# A minibinder against a helical surface of a bacterial DUF2239 protein

The surface covered by this binder lay on the helices of a bacterial DUF2239 family protein. It combined nonpolar side chains, including a phenylalanine, a methionine and a tryptophan, with histidines and charged residues. The binder was a helical miniprotein of 63 residues.

Target sequence: LAMVELLLAGGADVGGASVALRKLVEEARRSQSGRARQAQERAYHFMNAMAGDLPGFEEATRALFAGDREGFAERIAGWPTDVREHAAWLASDGES

Starting binder sequence: SAMVIKDLFGAVATASSPEDLKRRFRRIYRKFGLTEEQLADYIRDYVRPEDQARFLRIAREAA

Predicted starting complex, target first:
Amino acid sequence: LAMVELLLAGGADVGGASVALRKLVEEARRSQSGRARQAQERAYHFMNAMAGDLPGFEEATRALFAGDREGFAERIAGWPTDVREHAAWLASDGES
Amino acid sequence: SAMVIKDLFGAVATASSPEDLKRRFRRIYRKFGLTEEQLADYIRDYVRPEDQARFLRIAREAA
């Protein structure tokens, strides 16, 4: 639950949007495999920390948890390069 | 927390040398009151695998 608390805290700055994002994260936990979900949650937490006020953040989050890799890539394309690349790496299950 | 992740990413993305990174990790330890194990967990979760051993070593030296 610490990761969920971190995700909620990171997105909690805007009340209604925070509630919607928390529900999205909880639904993803119920419907996806544990490894893929952990990668998505790390990517979300990173994005919320580094890109939460950038254009496309909410749409990128929805694409991330829907498993829509093309939509995710499209929504983050305009972000600063190091943030974009790192978010994409985290979302792809990070290579060990 | 999100603030630790932000400071960690900033440090690993922009540090100019191992000594600079050690200085930034000390700043993170002080700012958030982290133990060595706690910072190591963040590094394992958020730093690319090819960099983890080096960054864990520097974080230990900075502790």
């Amino acid at each position: 639950l610490a990761m969920v608390e971190l995700l909620l805290a990171g997105g909690a700055d805007v009340g209604g949007a925070s509630v919607a994002l928390r529900k999205l994260v909880e639904e993803a936990r119920r419907s996806q495999s544990g490894r893929a979900r952990q990668a998505q949650e790390r990517a979300y937490h990173f994005m919320n920390a580094m890109a939460g006020d950038l254009p496309g953040f909410e749409e990128a989050t929805r694409a991330l948890f829907a498993g829509d890799r093309e939509g995710f890539a499209e929504r983050i394309a305009g972000w600063p390069t190091d943030v974009r690349e790192h978010a994409a790496w985290l979302a792809s299950d990070g290579e060990s | 927390s999100a603030m630790v992740i932000k400071d960690l990413f900033g440090a690993v993305a922009t540090a100019s040398s191992p000594e600079d990174l050690k200085r930034r990790f000390r700043r993170i330890y002080r700012k958030f009151g982290l133990t060595e194990e706690q910072l190591a967990d963040y590094i394992r979760d958020y730093v690319r695998p090819e960099d983890q051993a080096r960054f864990l070593r520097i974080a230990r030296e900075a502790a």

All structures and changes in binding described here were computed predictions, and none was measured in the lab.

In the starting model, the binder's first helix placed A2 against target A49, I5 against target H45, F46 and A49, and K6 against target M50. Binder F9 sat among target F46, M50, D82 and H86. From the third helix, D45 rested on target R42, while Y46 met target R42, H45 and L90 and made a backbone hydrogen bond to H86. Binder R48 and P49 lay against target W89.

Each trial mutated the reference, meaning the best design up to that point, and was compared with it.

## Trial 1: G10R

Binder G10, in the first helix, had no consistent contact with the target. The G10R variant was built from the starting design and was predicted to be the stronger binder, so it became the reference.

The arginine just grazed target M50. Its long side chain may have added a little contact surface, and replacing glycine, which favors helices poorly, may also have steadied the helix.

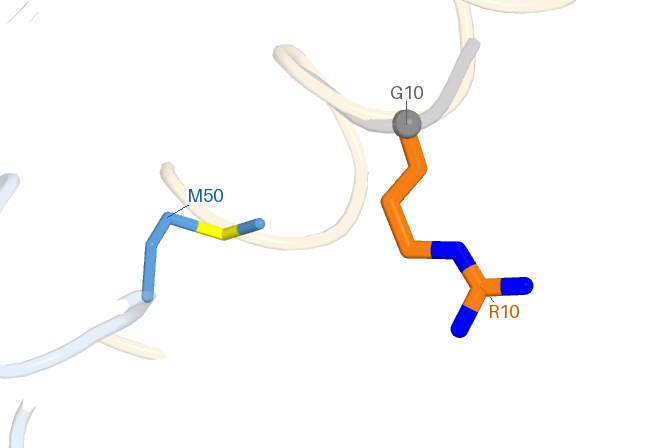
G10R beside target M50, with the old side chain in gray, the new one in orange and the target residue in blue. Throughout, dashed lines are the polar contacts of just the one model drawn; the text counts only contacts that most of the models share.

## Trial 2: R27K

Binder R27 sat in the second helix and did not engage the target. The bottom line on R27K was that predicted binding was unaffected, and the reference kept R27.

Lysine did not engage the target either. Exchanging one positive side chain for another away from the interface presumably altered little that mattered.

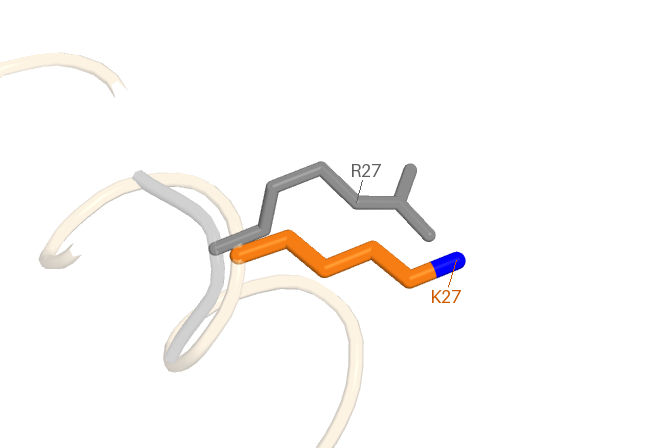
R27K, with no target residue near enough to be drawn.

## Trial 3: P18D + I28M

Binder P18 and I28 also belonged to the second helix, and neither had a lasting target contact. Together, P18D + I28M favored binding in the prediction, and both were carried forward.

Neither new residue settled against the target, so contacts did not explain the gain. Aspartate can stabilize the beginning of a helix, and methionine generally suits helices better than isoleucine does. An effect on the binder's own fold was therefore plausible, but it could not be assigned to either mutation.

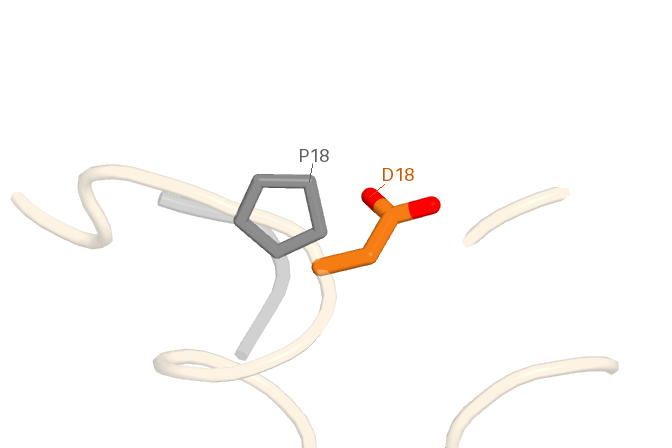
P18D, with no target residue within drawing distance.

## Trial 4: Y46H

In the reference, binder Y46 of the third helix lay against target R42, F46 and L90, with a backbone hydrogen bond to target H86. With Y46H, predicted affinity for the target worsened sharply, and tyrosine stayed.

The variant could not be placed reliably on the target, so its contacts could not be read. Histidine has a smaller, more polar ring, which probably covered the nonpolar surface of target F46 and L90 less well.

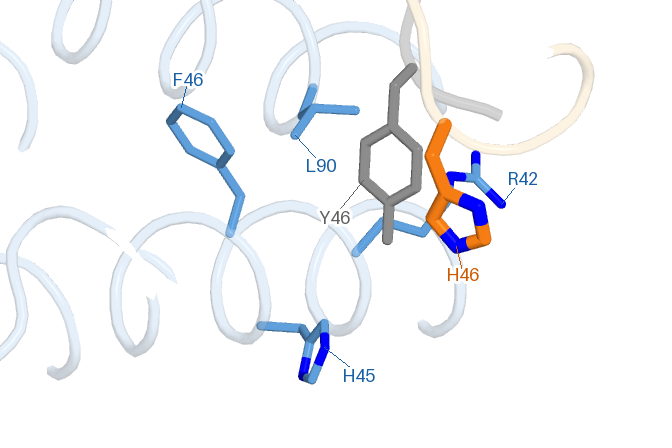
Y46H with target R42, H45, F46 and L90.

## Trial 5: K6R

Binder K6, in the first helix, leaned on target M50. In summary, K6R was a neutral change for modelled binding, and it was not retained.

Arginine leaned on the same methionine. Both residues carry their charge at the end of a hydrocarbon stem, and either stem could probably supply this contact.

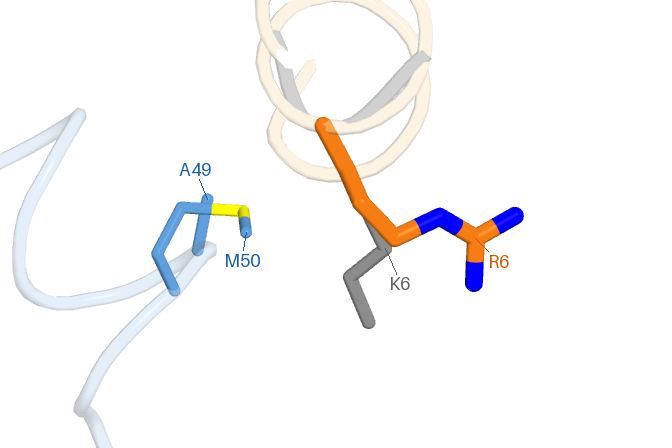
K6R next to target A49 and M50.

## Trial 6: A13Q

Binder A13, one turn beyond F9 and R10, made no regular contact with the target. Built from the reference, the A13Q variant was computed to be the stronger binder and took its place.

Glutamine reached just far enough to brush target D82. A polar amide is a reasonable neighbor for a carboxylate and may have extended the interface, although so light a contact offered only a tentative explanation.

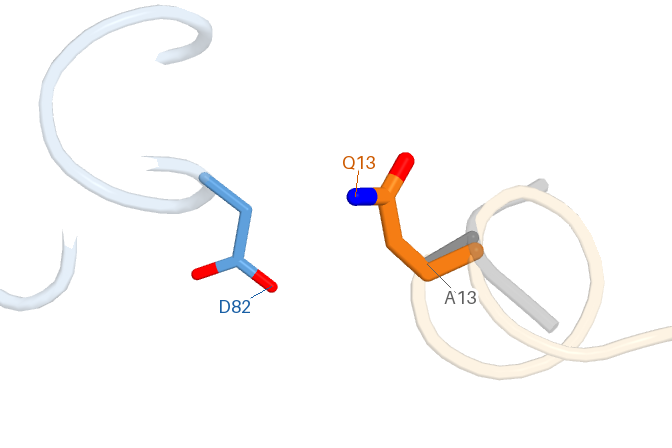
A13Q alongside target D82.

## Trial 7: F55V

Binder F55, in the fourth helix, had no persistent target contact. The bottom line on F55V was improved predicted binding, and valine joined the reference.

V55 also stayed off the target, but elsewhere binder R10 now settled against target M50. A smaller side chain may have let the binder's helices adjust and present the first helix differently. Whether the closer R10 contact caused the gain was uncertain.

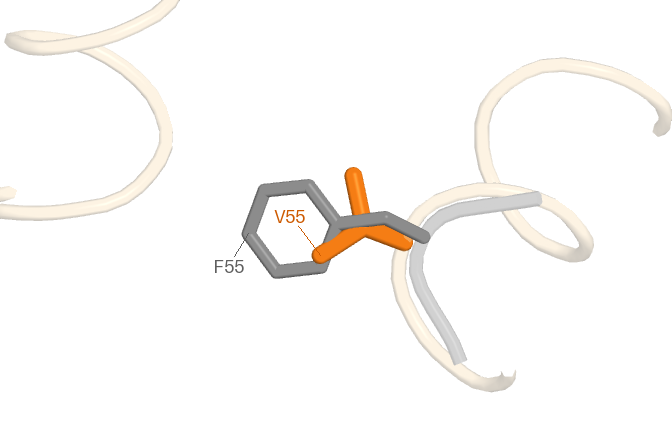
F55V, with no target residue close enough to appear.

## Trial 8: R48K

Binder R48, in the loop before the fourth helix, lay against target W89. Within this binding region, R48K had a neutral influence on predicted binding, so R48 remained.

Lysine kept the contact with W89. A long, positively charged side chain suits the electron-rich ring of tryptophan, and the guanidinium group of arginine was apparently not required.

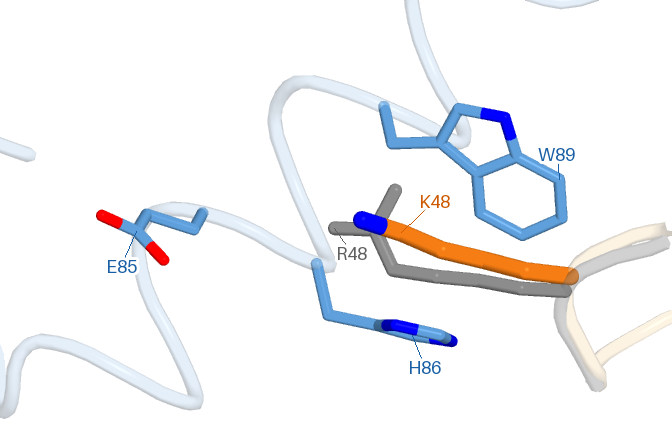
R48K with target E85, H86 and W89.

## Trial 9: Y46F

Binder Y46 still touched target R42, F46 and L90 and made its backbone hydrogen bond to target H86. With Y46F, which removed the ring's hydroxyl, computed affinity was maintained. The reference was unchanged.

The binder's new phenylalanine preserved all of those interactions, including the hydrogen bond, which did not depend on the hydroxyl. Read alongside Y46H, this suggested that the site needed a large, mostly nonpolar ring.

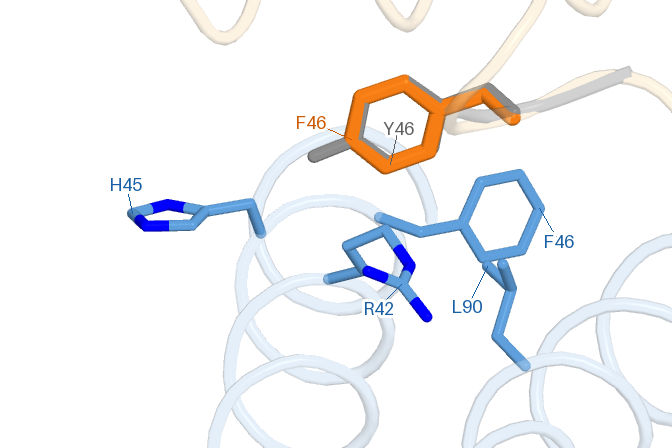
Binder Y46F among target R42, H45, F46 and L90.

## Trial 10: K6A + F9G

Binder K6 touched target M50, and binder F9 nestled among target F46, M50, D82 and H86. In summary, K6A + F9G was a major setback for predicted binding, and neither mutation was kept.

No dependable bound arrangement emerged. The pair removed both the lysine's long stem and the phenyl ring, and put a flexible glycine into the helix. Losing the ring seemed the likelier cause, given its central place, but this trial could not separate the two mutations.

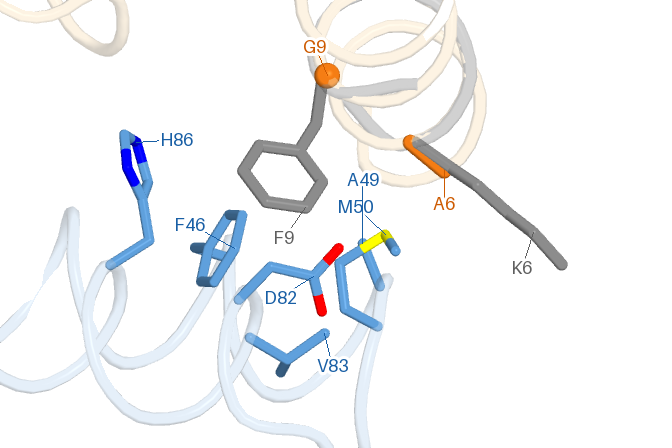
K6A + F9G superimposed on the reference pose, with target F46, A49, M50, D82, V83 and H86.

## Trial 11: A2S + R48K

Binder A2, near the start of the first helix, met target A49, while binder R48 met target W89. The A2S + R48K variant was predicted to bind neither more strongly nor more weakly than the reference, which stayed in place.

Serine and lysine each kept the original partner. This agreed with R48K alone and suggested that binder position 2 could accept a small polar side chain.

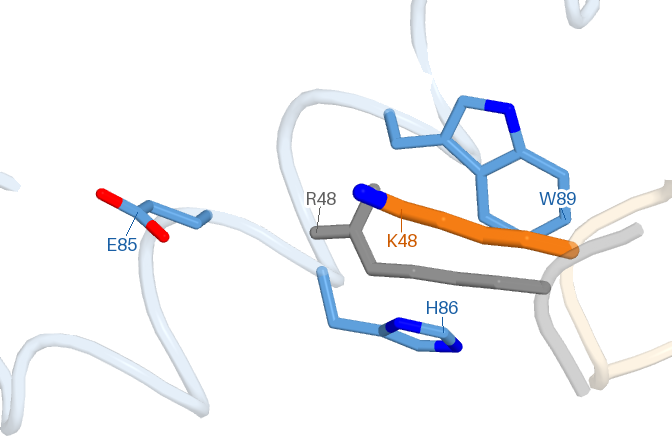
The R48K mutation of the pair, near target E85, H86 and W89.

## Trial 12: R10K + Q13A

By this stage, binder R10 lay along target M50 and formed a salt bridge with target D82, which binder Q13 touched lightly. The bottom line on R10K + Q13A was poorer predicted binding, and the pair was set aside.

K10 only skimmed M50 and made no salt bridge, while A13 lost touch with the target. Lysine kept the charge but perhaps lacked the reach and geometry to meet both of arginine's partners. Since Q13A also undid an earlier favorable mutation, the loss could not be blamed on lysine alone.

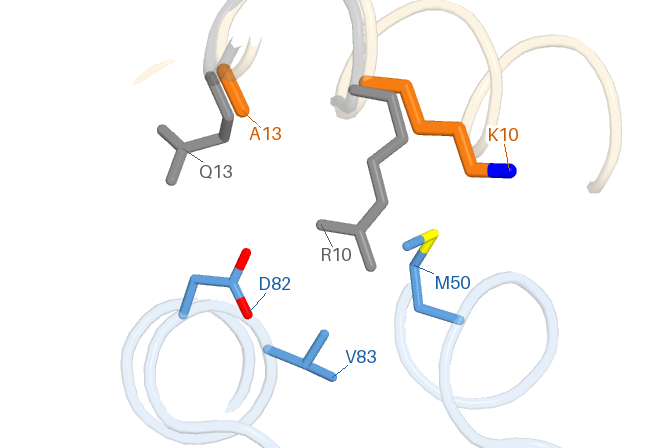
R10K + Q13A with target M50, D82 and V83.

## Trial 13: Q13Y

Binder Q13 had only its glancing contact with target D82. At this edge of the binding region, Q13Y strongly disfavored modelled binding, and glutamine was retained.

Tyrosine found no stable partner on the target, and binder R10 no longer lay against target M50. The bulky ring may have fitted poorly beside D82 and disturbed its neighbors, although these modest contact changes did not fully account for so large a drop.

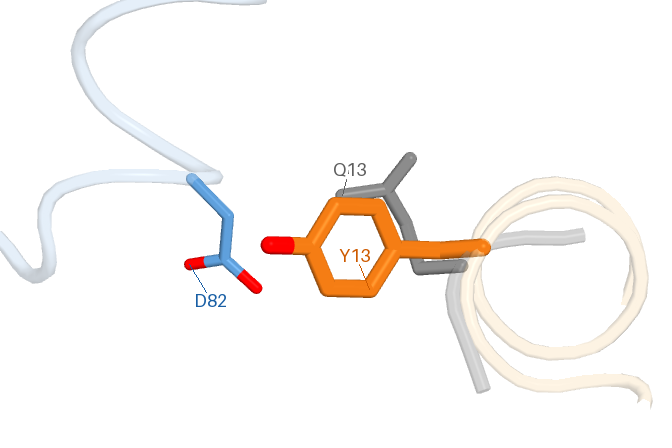
Q13Y near target D82.

## Trial 14: F9M

Binder F9 pressed its ring against target F46, M50, D82 and H86. With F9M, predicted affinity worsened greatly, so phenylalanine stayed.

Methionine still reached target F46, M50 and H86, but no longer D82. Binder R10 also lost both its contact with M50 and its salt bridge to D82. Hydrophobic character alone was apparently insufficient: the flat, rigid ring probably filled this site in a way that also positioned the neighboring arginine.

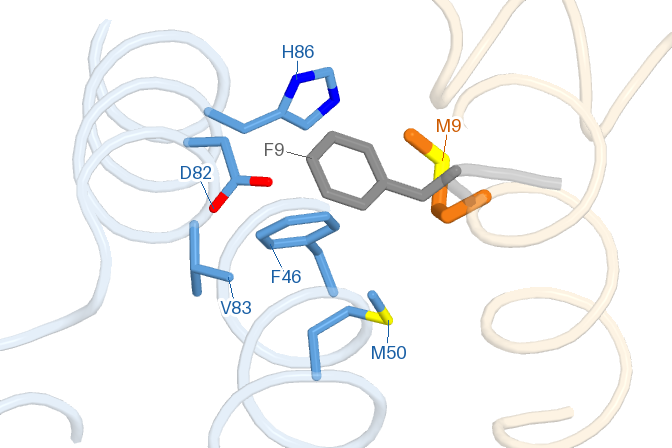
F9M among target F46, M50, D82, V83 and H86.

## Trial 15: R48P

Binder R48 rested on target W89, directly before binder P49. In summary, R48P was a severe setback for computed binding and was not carried forward.

Proline touched W89 and also target H86, so the list of partners did not explain the loss. Unlike arginine and lysine, proline offered the tryptophan no positive charge, and consecutive prolines may have forced the loop into an unfavorable shape.

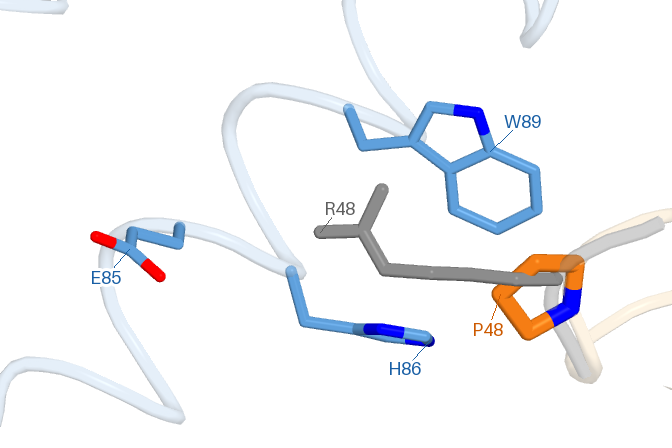
R48P beside target E85, H86 and W89.

## Trial 16: A2L

Binder A2 made a small nonpolar contact with target A49. The A2L variant was built from the reference and came out neither stronger nor weaker in predicted binding. Alanine was kept.

Leucine spread across target H45, N48 and A49. That this wider reach brought no benefit suggested a permissive position at the rim, consistent with the earlier tolerance of serine.

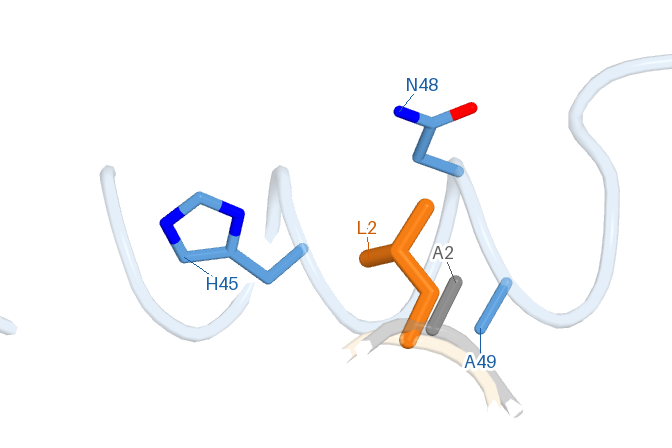
A2L with target H45, N48 and A49.

## Trial 17: K22L + Y46F

Binder K22, in the second helix, had no sustained target contact. Binder Y46 met target R42, F46 and L90, with its backbone hydrogen bond to H86. The bottom line on K22L + Y46F was that predicted binding was unaffected, and the reference stood.

L22 stayed clear of the target, and the binder's phenylalanine again reproduced the tyrosine's interactions. Binder R10 lost its packing against target M50 without an evident penalty, a reason not to explain the F55V or Q13Y results by that contact alone.

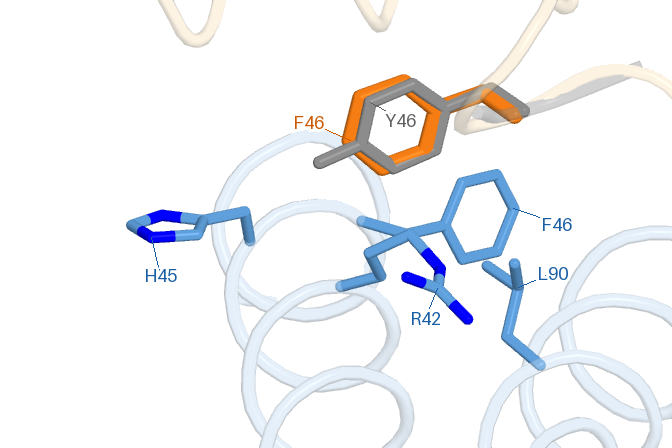
The binder's Y46F mutation from the pair, with target R42, H45, F46 and L90.

## The final design

The highest-ranked design carried G10R + A13Q + P18D + I28M + F55V. It was predicted to bind far better than the starting design, and its interface was modelled with confidence.

Final binder sequence: SAMVIKDLFRAVQTASSDEDLKRRFRRMYRKFGLTEEQLADYIRDYVRPEDQARVLRIAREAA

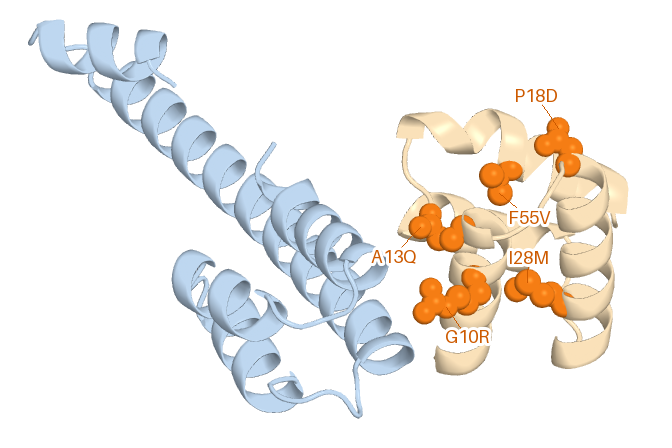
The whole final complex, with the target in pale blue, the binder in pale orange and the side chains that differ from the start as orange spheres.

## What this target wants from a binder

The predictions favored two aromatic anchors: phenylalanine at binder position 9, against target F46, M50, D82 and H86, and tyrosine or phenylalanine at binder position 46, against target R42, F46 and L90.

Around these anchors, they favored arginine at binder position 10, within reach of target D82 and M50, and glutamine at position 13. Either lysine or arginine served at position 6 against target M50, and at position 48 against target W89. Binder position 2 was tolerant. Binder I5, D45 and P49 also formed part of the interface but were never varied. Away from the target, F55V and the pair P18D + I28M improved predicted binding, possibly through the binder's fold.

The binder changes to avoid, according to the predictions, were methionine at position 9, histidine at 46, tyrosine at 13 and proline at 48, along with the pairs K6A + F9G and R10K + Q13A.